A protein surface made of helices, strands and loops poses a mixed chemical problem. Its greasy side chains favor burial, while its charged and polar groups give up water readily only when offered another partner. A binder has to satisfy both with one shape. Here the binder is a nanobody (VHH), and the target is the GIY-YIG domain of UvrABC system protein C, a DNA repair protein from Dichelobacter nodosus.

Target sequence: TLSGVYQMRDQNGTVLYVGKAKNLRQRLSHYFQKTGLSVKTRALMRAVYDIQTTSTPTEAEALLLENNLIKQYQPKFNI

Starting nanobody: QVQLVESGGGLVRTGGSLRLSCAASGSDLKMEYSKWYRQAPGLQREWIATILGSGSVIYASSVEGRFTGSRENEETVYLYLNNLEPEDTAVYYCEVIDIVEDRYYWGQGTQVTVSS

Backbone model:
Amino acid sequence: TLSGVYQMRDQNGTVLYVGKAKNLRQRLSHYFQKTGLSVKTRALMRAVYDIQTTSTPTEAEALLLENNLIKQYQPKFNI
Amino acid sequence: QVQLVESGGGLVRTGGSLRLSCAASGSDLKMEYSKWYRQAPGLQREWIATILGSGSVIYASSVEGRFTGSRENEETVYLYLNNLEPEDTAVYYCEVIDIVEDRYYWGQGTQVTVSS
């Protein structure tokens, strides 16, 4: 398992959402299952064109990176 | 009318390989966001891979390292199944989301049977 951060981007390259996970593969698989997704999350997934992941050695580093990327990109699906 | 057709299934021995394909017919549907899933008799449907618009593929842990997805062009995607085990026996389906129309399309599936 790998901790880290993922960025969901649309087809123009705009960052739509930034998230972190203790296990990137497990977190990402959740988005592709049909059950349990909120209306907002389904809207996000309709817009996603690509997902970029960045592995980090620790969860603390993932949290810091996530915070920095949210500040930098102000993604519309965060909060 | 859009129709998805899965093909490439068959009977193989343990350790064998197959290439599944999913092709759209009938319209200008682009295969920009497609999923592969499978269902064995008596079991729930299992998601196995998603091919994103960029061509990047996300796999379920159960098949990672053994299965490879790819998009050949805007109308056809493939799923390469390697090192097959009897537990991979299932009907394999593709599903495509038309983001513009907000509609889902799926095929009737292709049977994969892995013998010991």
């Amino acid at each position: 398992t790998l901790s880290g951060v993922y960025q969901m981007r649309d087809q123009n390259g705009t960052v739509l959402y930034v998230g972190k996970a203790k296990n990137l593969r497990q977190r990402l698989s959740h988005y592709f299952q049909k059950t349990g997704l909120s209306v907002k999350t389904r809207a996000l997934m309709r817009a996603v064109y690509d997902i970029q992941t960045t592995s980090t050695p620790t969860e603390a580093e993932a949290l810091l990176l996530e915070n920095n990327l949210i500040k930098q990109y102000q993604p519309k699906f965060n909060i | 009318q859009v129709q998805l057709v899965e093909s490439g299934g068959g009977l193989v021995r343990t350790g064998g390989s197959l290439r599944l394909s999913c092709a759209a017919s009938g319209s200008d549907l682009k295969m920009e966001y497609s999923k592969w899933y499978r269902q064995a008799p008596g079991l729930q449907r299992e998601w196995i891979a998603t091919i994103l618009g960029s061509g990047s593929v996300i796999y379920a842990s159960s098949v990672e390292g053994r299965f490879t997805g790819s998009r050949e062009n805007e109308e056809t995607v493939y799923l390469y199944l390697n090192n097959l085990e009897p537990e991979d026996t299932a009907v394999y389906y593709c599903e495509v989301i038309d983001i513009v129309e907000d509609r889902y399309y799926w095929g009737q599936g292709t049977q994969v049977t892995v013998s010991s």

All structures and binding effects here are computed, and only experiments could confirm them. Residues are numbered sequentially along each chain, without an antibody numbering scheme. Each mutant alters the nanobody and is compared with the reference, the best design so far. The first reference is the starting sequence, which has no reliably modelled position on the target.

## Mutant 1: L52H

Problem: Leu52 in CDR2 has no contacts that can be trusted yet. What does a more polar histidine do here?

Solution: The mutant ranks lower and is dropped. Its placement is also uncertain, so no contact explains the difference.

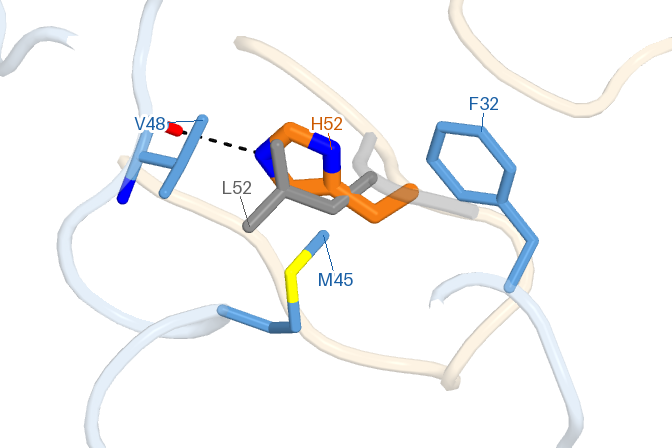
L52H near target Phe32, Met45 and Val48, with the old binder laid onto the new pose, the old side chain gray, the new one orange and target residues blue. Each close-up shows one of several predicted models, with close polar atoms joined by dashes; the discussion ignores those that don't recur across predictions.

## Mutant 2: S56R

Problem: Ser56, also in CDR2, likewise has no established partner. How does a long, positively charged arginine fare?

Solution: S56R is predicted to improve binding and becomes the reference. The nanobody now has a credible pose, with Arg56 against target Ile51. The longer side chain may reach surface that serine cannot.

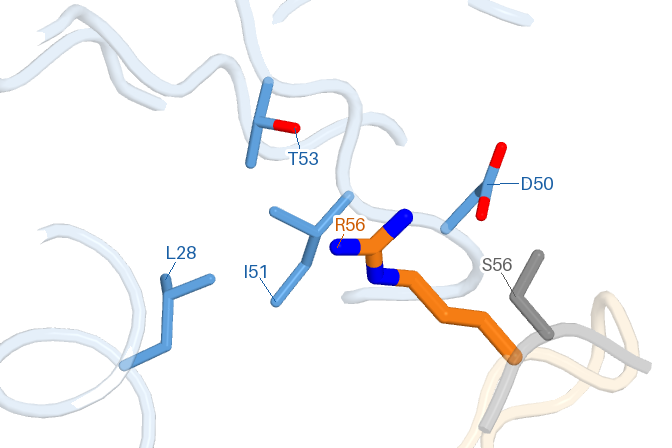
S56R with target Leu28, Asp50, Ile51 and Thr53.

## Mutant 3: G53F

Problem: Gly53 in CDR2 hydrogen-bonds through its backbone to target Tyr49, including a main-chain to main-chain bond. What happens with phenylalanine?

Solution: The mutant scores far below the reference and loses its defined pose. A ring probably keeps the two backbones from meeting as before.

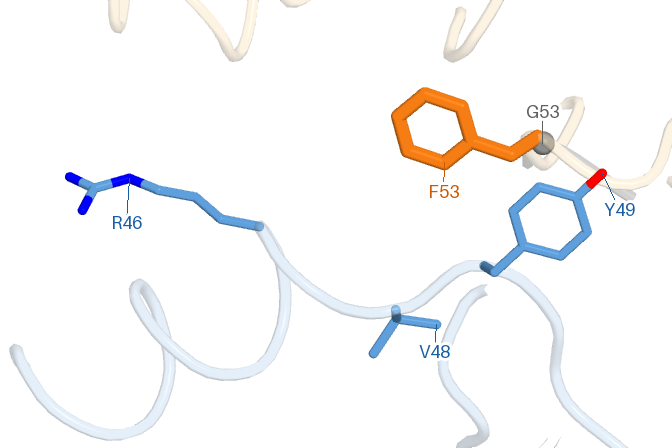
G53F with target Arg46, Val48 and Tyr49.

## Mutant 4: Y33T

Problem: Tyr33 in CDR1 rests on target Val48 and hydrogen-bonds to the backbone of Val48 and Tyr49. How does the smaller threonine compare?

Solution: The modelled interface improves, and Y33T joins S56R in the reference. Thr33 only grazes Val48, so its contacts do not explain the gain. Removing the ring may let neighboring residues settle more comfortably.

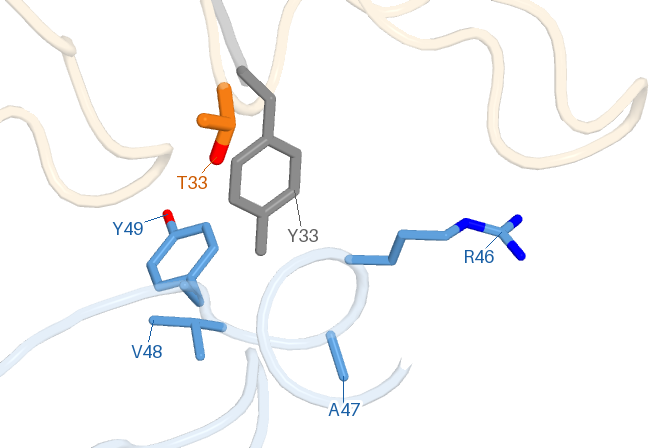
Y33T with target Arg46, Ala47, Val48 and Tyr49.

## Mutant 5: G53D

Problem: The backbone of Gly53 still bonds to target Tyr49. What does a short, acidic aspartate do?

Solution: G53D is expected to reduce affinity sharply, and no dependable pose remains. Crowding is a likely cause, perhaps compounded by moving a charge out of water.

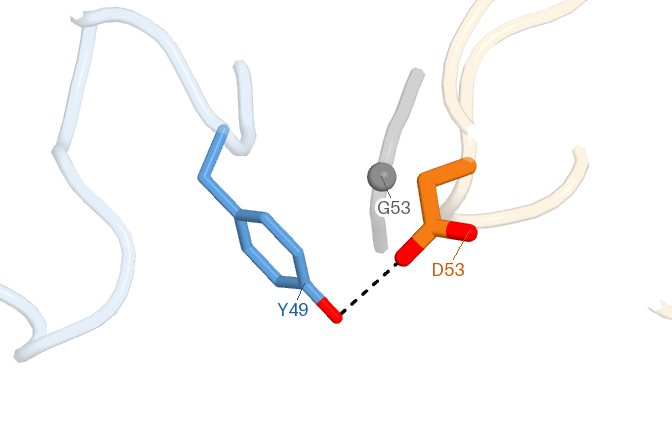
G53D with target Tyr49.

## Mutant 6: D102N

Problem: Asp102 in CDR3 forms a salt bridge with target Arg46. What follows from swapping it for asparagine, similar in shape but neutral?

Solution: This mutant ranks lower. Asn102 hardly reaches Arg46. Elsewhere, nanobody Leu52 and Ile58 lose their packing on target Phe32 and Leu28, respectively, and Ser54 loses a hydrogen bond to the target Tyr49 backbone. The charge pair may help hold the whole nanobody in position.

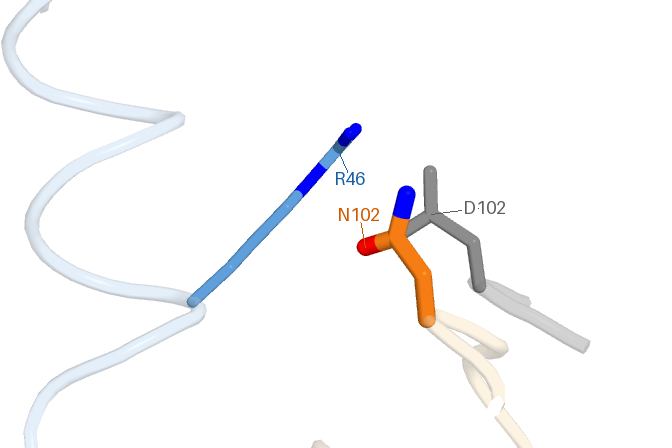
D102N with target Arg46, the old binder laid onto the new pose.

## Mutant 7: L52Y

Problem: In the current reference, Leu52 nestles against target Phe32, Asp50 and Ile51. What is the effect of tyrosine?

Solution: The modelled interface deteriorates badly, leaving the placement unresolved. Histidine also ranked below leucine, which suggests that this spot suits a flexible hydrocarbon better than a rigid ring with a polar group.

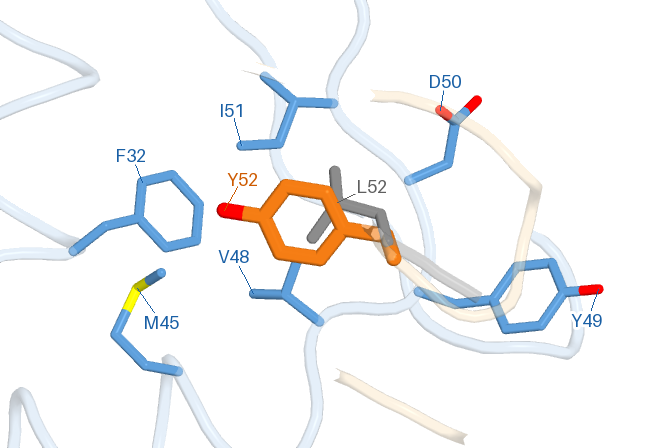
L52Y laid onto the earlier design's pose, with target Phe32, Met45, Val48, Tyr49, Asp50 and Ile51.

## Mutant 8: S54Y

Problem: Ser54 in CDR2 touches target Tyr49 and Asp50, hydrogen-bonding to the backbone of the first and also to the second. How does tyrosine, another hydroxyl carrier, perform?

Solution: S54Y is predicted to impair binding severely, and the pose becomes unreliable. Tyrosine holds its hydroxyl much farther from the backbone, so it probably cannot reproduce serine's short-range bonds.

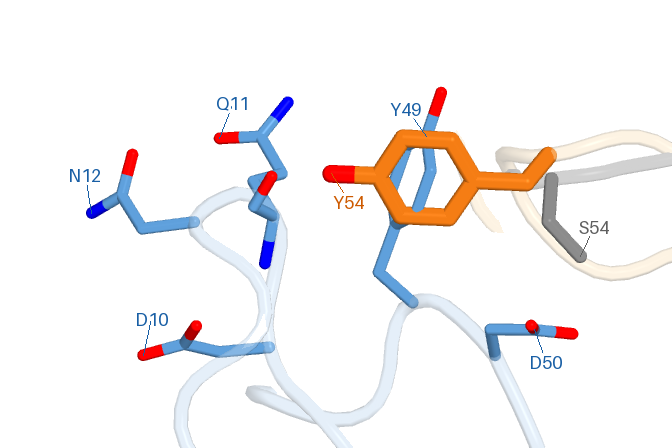
S54Y laid onto the earlier design's pose, with target Asp10, Gln11, Asn12, Tyr49 and Asp50.

## Mutant 9: G53I

Problem: Gly53 meets target Tyr49 with its backbone alone. What if it becomes a branched, nonpolar isoleucine?

Solution: The mutant ranks far lower, with no convincing placement. Aromatic, acidic and aliphatic replacements have now fared alike, pointing to limited room or to a backbone shape that favors glycine.

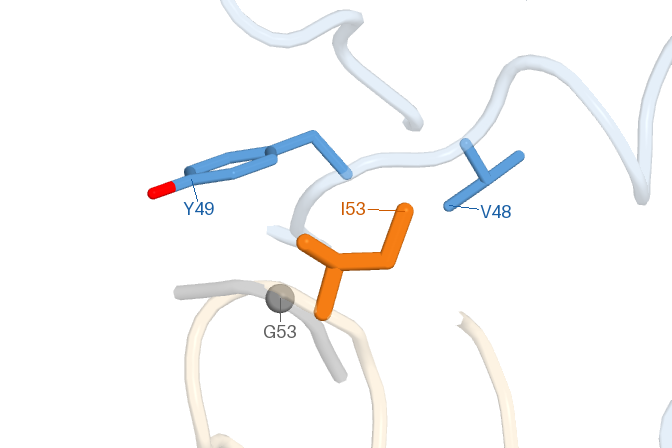
G53I with target Val48 and Tyr49.

## Mutant 10: T50M

Problem: Thr50 in CDR2 lies against target Phe32. What does methionine, a common partner of aromatic rings, bring?

Solution: T50M scores far below the reference. Without a trustworthy pose the cause is uncertain, but the longer chain may overfill a space that threonine fits.

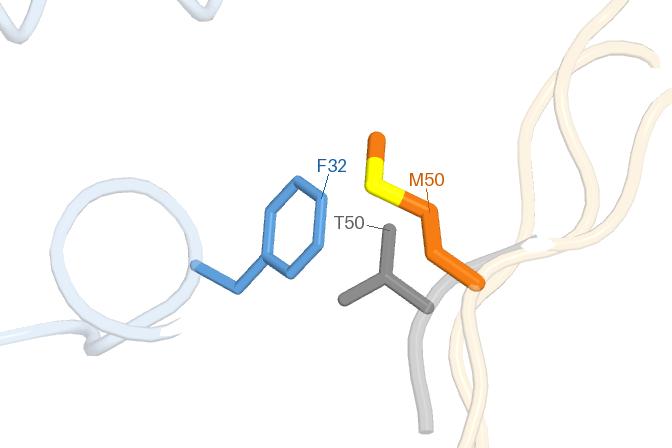
T50M with target Phe32.

## Mutant 11: I99A

Problem: Ile99 in CDR3 makes a backbone hydrogen bond to target Arg46. What happens when it is trimmed to alanine?

Solution: Predicted binding is essentially unchanged, and the reference keeps Ile99. Ala99 has no persistent target contact, while nanobody Thr33 gains a hydrogen bond to the target Val48 backbone. The isoleucine side chain seems to contribute little.

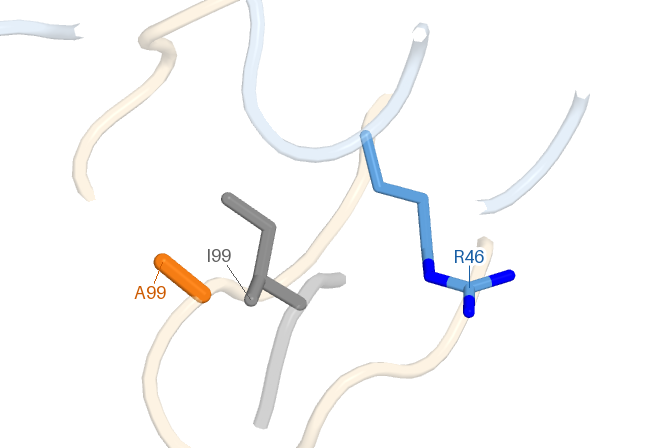
I99A with target Arg46.

## Mutant 12: T33V

Problem: Thr33 only brushes target Val48. How does valine, with a methyl in place of the hydroxyl, compare?

Solution: T33V is expected to reduce affinity. Val33 lightly touches target Val48 and Tyr49, while nanobody Ser54 loses its packing on Tyr49 and its bonds to that residue's backbone. With threonine ahead of both tyrosine and valine, a side chain that is both small and polar seems to fit best.

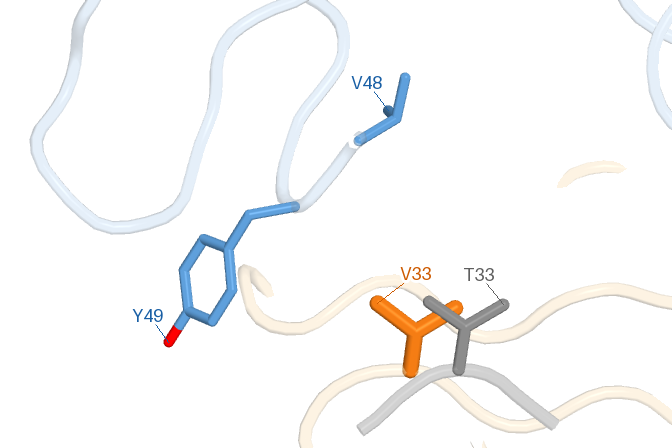
T33V with target Val48 and Tyr49.

## Mutant 13: I58V

Problem: Ile58 in CDR2 sits against target Leu28 and Phe32. What does valine, one carbon smaller, do?

Solution: The two rank about equally, so Ile58 stays. Val58 reaches the same two target residues, which probably makes the extra carbon dispensable.

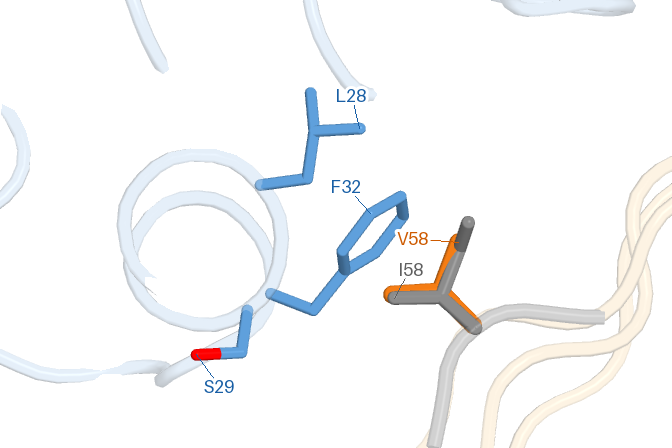
I58V with target Leu28, Ser29 and Phe32.

## Mutant 14: G53A

Problem: Gly53 offers target Tyr49 a backbone hydrogen bond. What is the effect of adding just a methyl group?

Solution: G53A is predicted to impair binding, though less than the larger replacements. Ala53 leans on Tyr49, but the hydrogen bond is gone. Even a methyl seems to disturb the close approach.

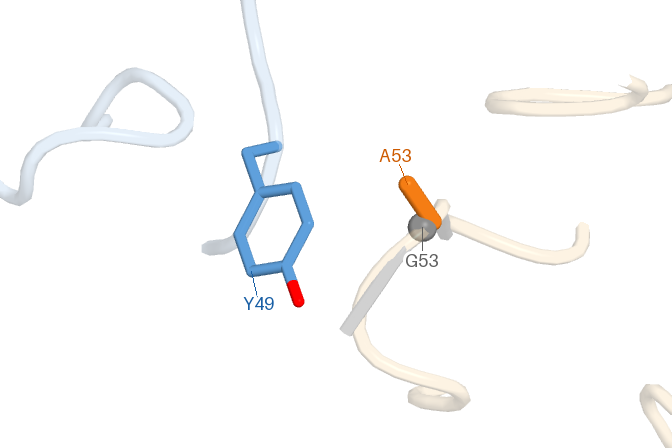
G53A with target Tyr49.

## Mutant 15: E32K

Problem: Glu32 in CDR1 has no lasting contact with the target. What does reversing its charge with lysine do?

Solution: E32K is expected to enhance affinity greatly and enters the reference alongside Y33T and S56R. Lys32 hydrogen-bonds to the backbone of target Arg46, although nanobody Ser54 gives up one bond to the target Tyr49 backbone. Lysine can donate a hydrogen bond to a carbonyl oxygen, which a charged glutamate cannot, and that probably explains some of the gain.

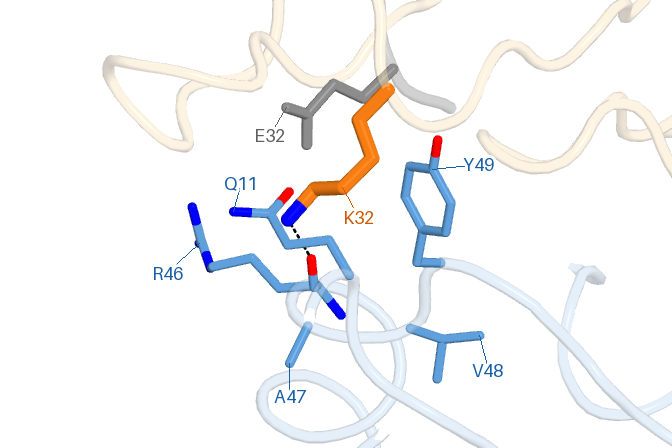
E32K with target Gln11, Arg46, Ala47, Val48 and Tyr49.

## Mutant 16: G53H

Problem: In the new reference, Gly53 bonds to target Tyr49, including backbone to backbone. How does histidine, which can both stack and hydrogen-bond, fare?

Solution: The modelled interface deteriorates sharply. His53 does pack against Tyr49 and hydrogen-bond to it, but the main-chain pairing disappears. Side-chain contacts apparently cannot replace it.

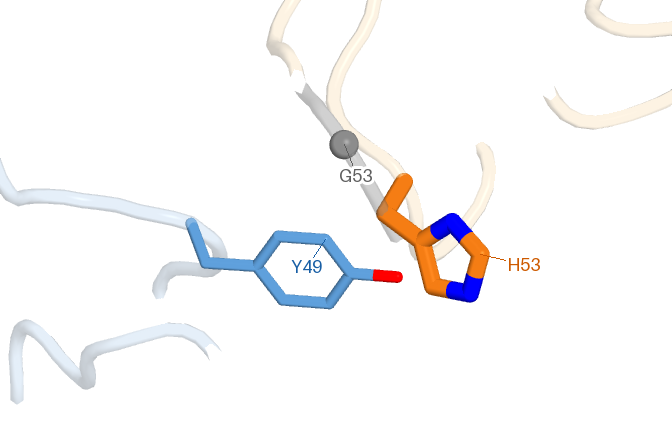
G53H with target Tyr49.

## Mutant 17: I99F

Problem: Ile99 now makes only glancing contact with target Gln11. What comes of a larger phenylalanine?

Solution: The mutant scores about level with the reference and is not kept. Phe99 packs against target Gln11 and Tyr49, and nanobody Ser54 regains its bond to the Tyr49 backbone, but framework Trp47 loses contact with target Gln33. These shifts may offset one another.

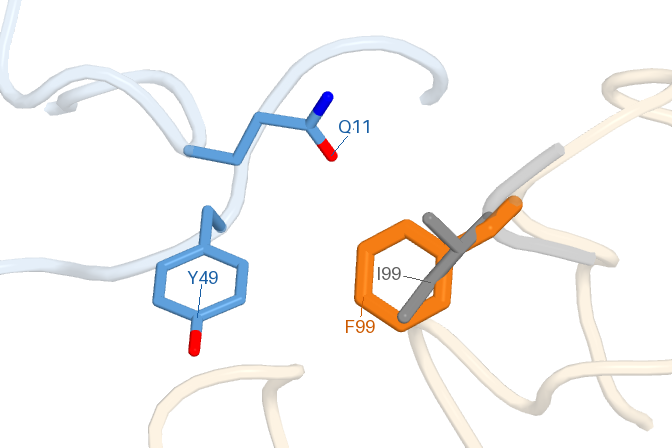
I99F with target Gln11 and Tyr49.

## What the predictions favor

The best design is mutant 15, carrying E32K/Y33T/S56R. It ranks far above the start, and its interface is modelled with moderate confidence.

Final nanobody: QVQLVESGGGLVRTGGSLRLSCAASGSDLKMKTSKWYRQAPGLQREWIATILGSGRVIYASSVEGRFTGSRENEETVYLYLNNLEPEDTAVYYCEVIDIVEDRYYWGQGTQVTVSS

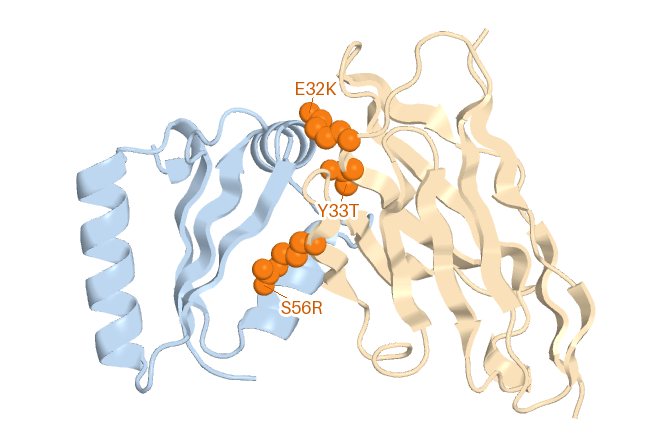
The final complex, with the target pale blue, the nanobody pale orange and side chains that differ from the start as orange spheres.

The predictions favor a binder that hydrogen-bonds to the target's backbone from Arg46 to Ile51. Nanobody Lys32 bonds to the main chain of target Arg46, the small, polar Thr33 to that of Val48, and Gly53 and Ser54 to that of Tyr49, with Ser54 also bonding to Asp50. The long Arg56 reaches the backbone of target Ile51 and bonds to target Thr53 too.

Around this core, modestly sized side chains do the packing: nanobody Thr50 and Ile58 on target Phe32, and Leu52 on target Asp50 and Ile51. Framework Trp47 covers target Ser29, Phe32 and Gln33, Glu64 forms a salt bridge with target Arg25, and Tyr104 rests on target Arg46, though none of these three was mutated. Aspartate is preferred to asparagine at nanobody position 102, even though its final contact with Arg46 is a backbone hydrogen bond.

On the nanobody, position 99 tolerates small or large nonpolar residues, and position 58 accepts valine. The computed results argue against glutamate at 32, tyrosine or valine at 33, methionine at 50, rings at 52 or 54, and above all any side chain at 53, where every replacement tried ranks below glycine.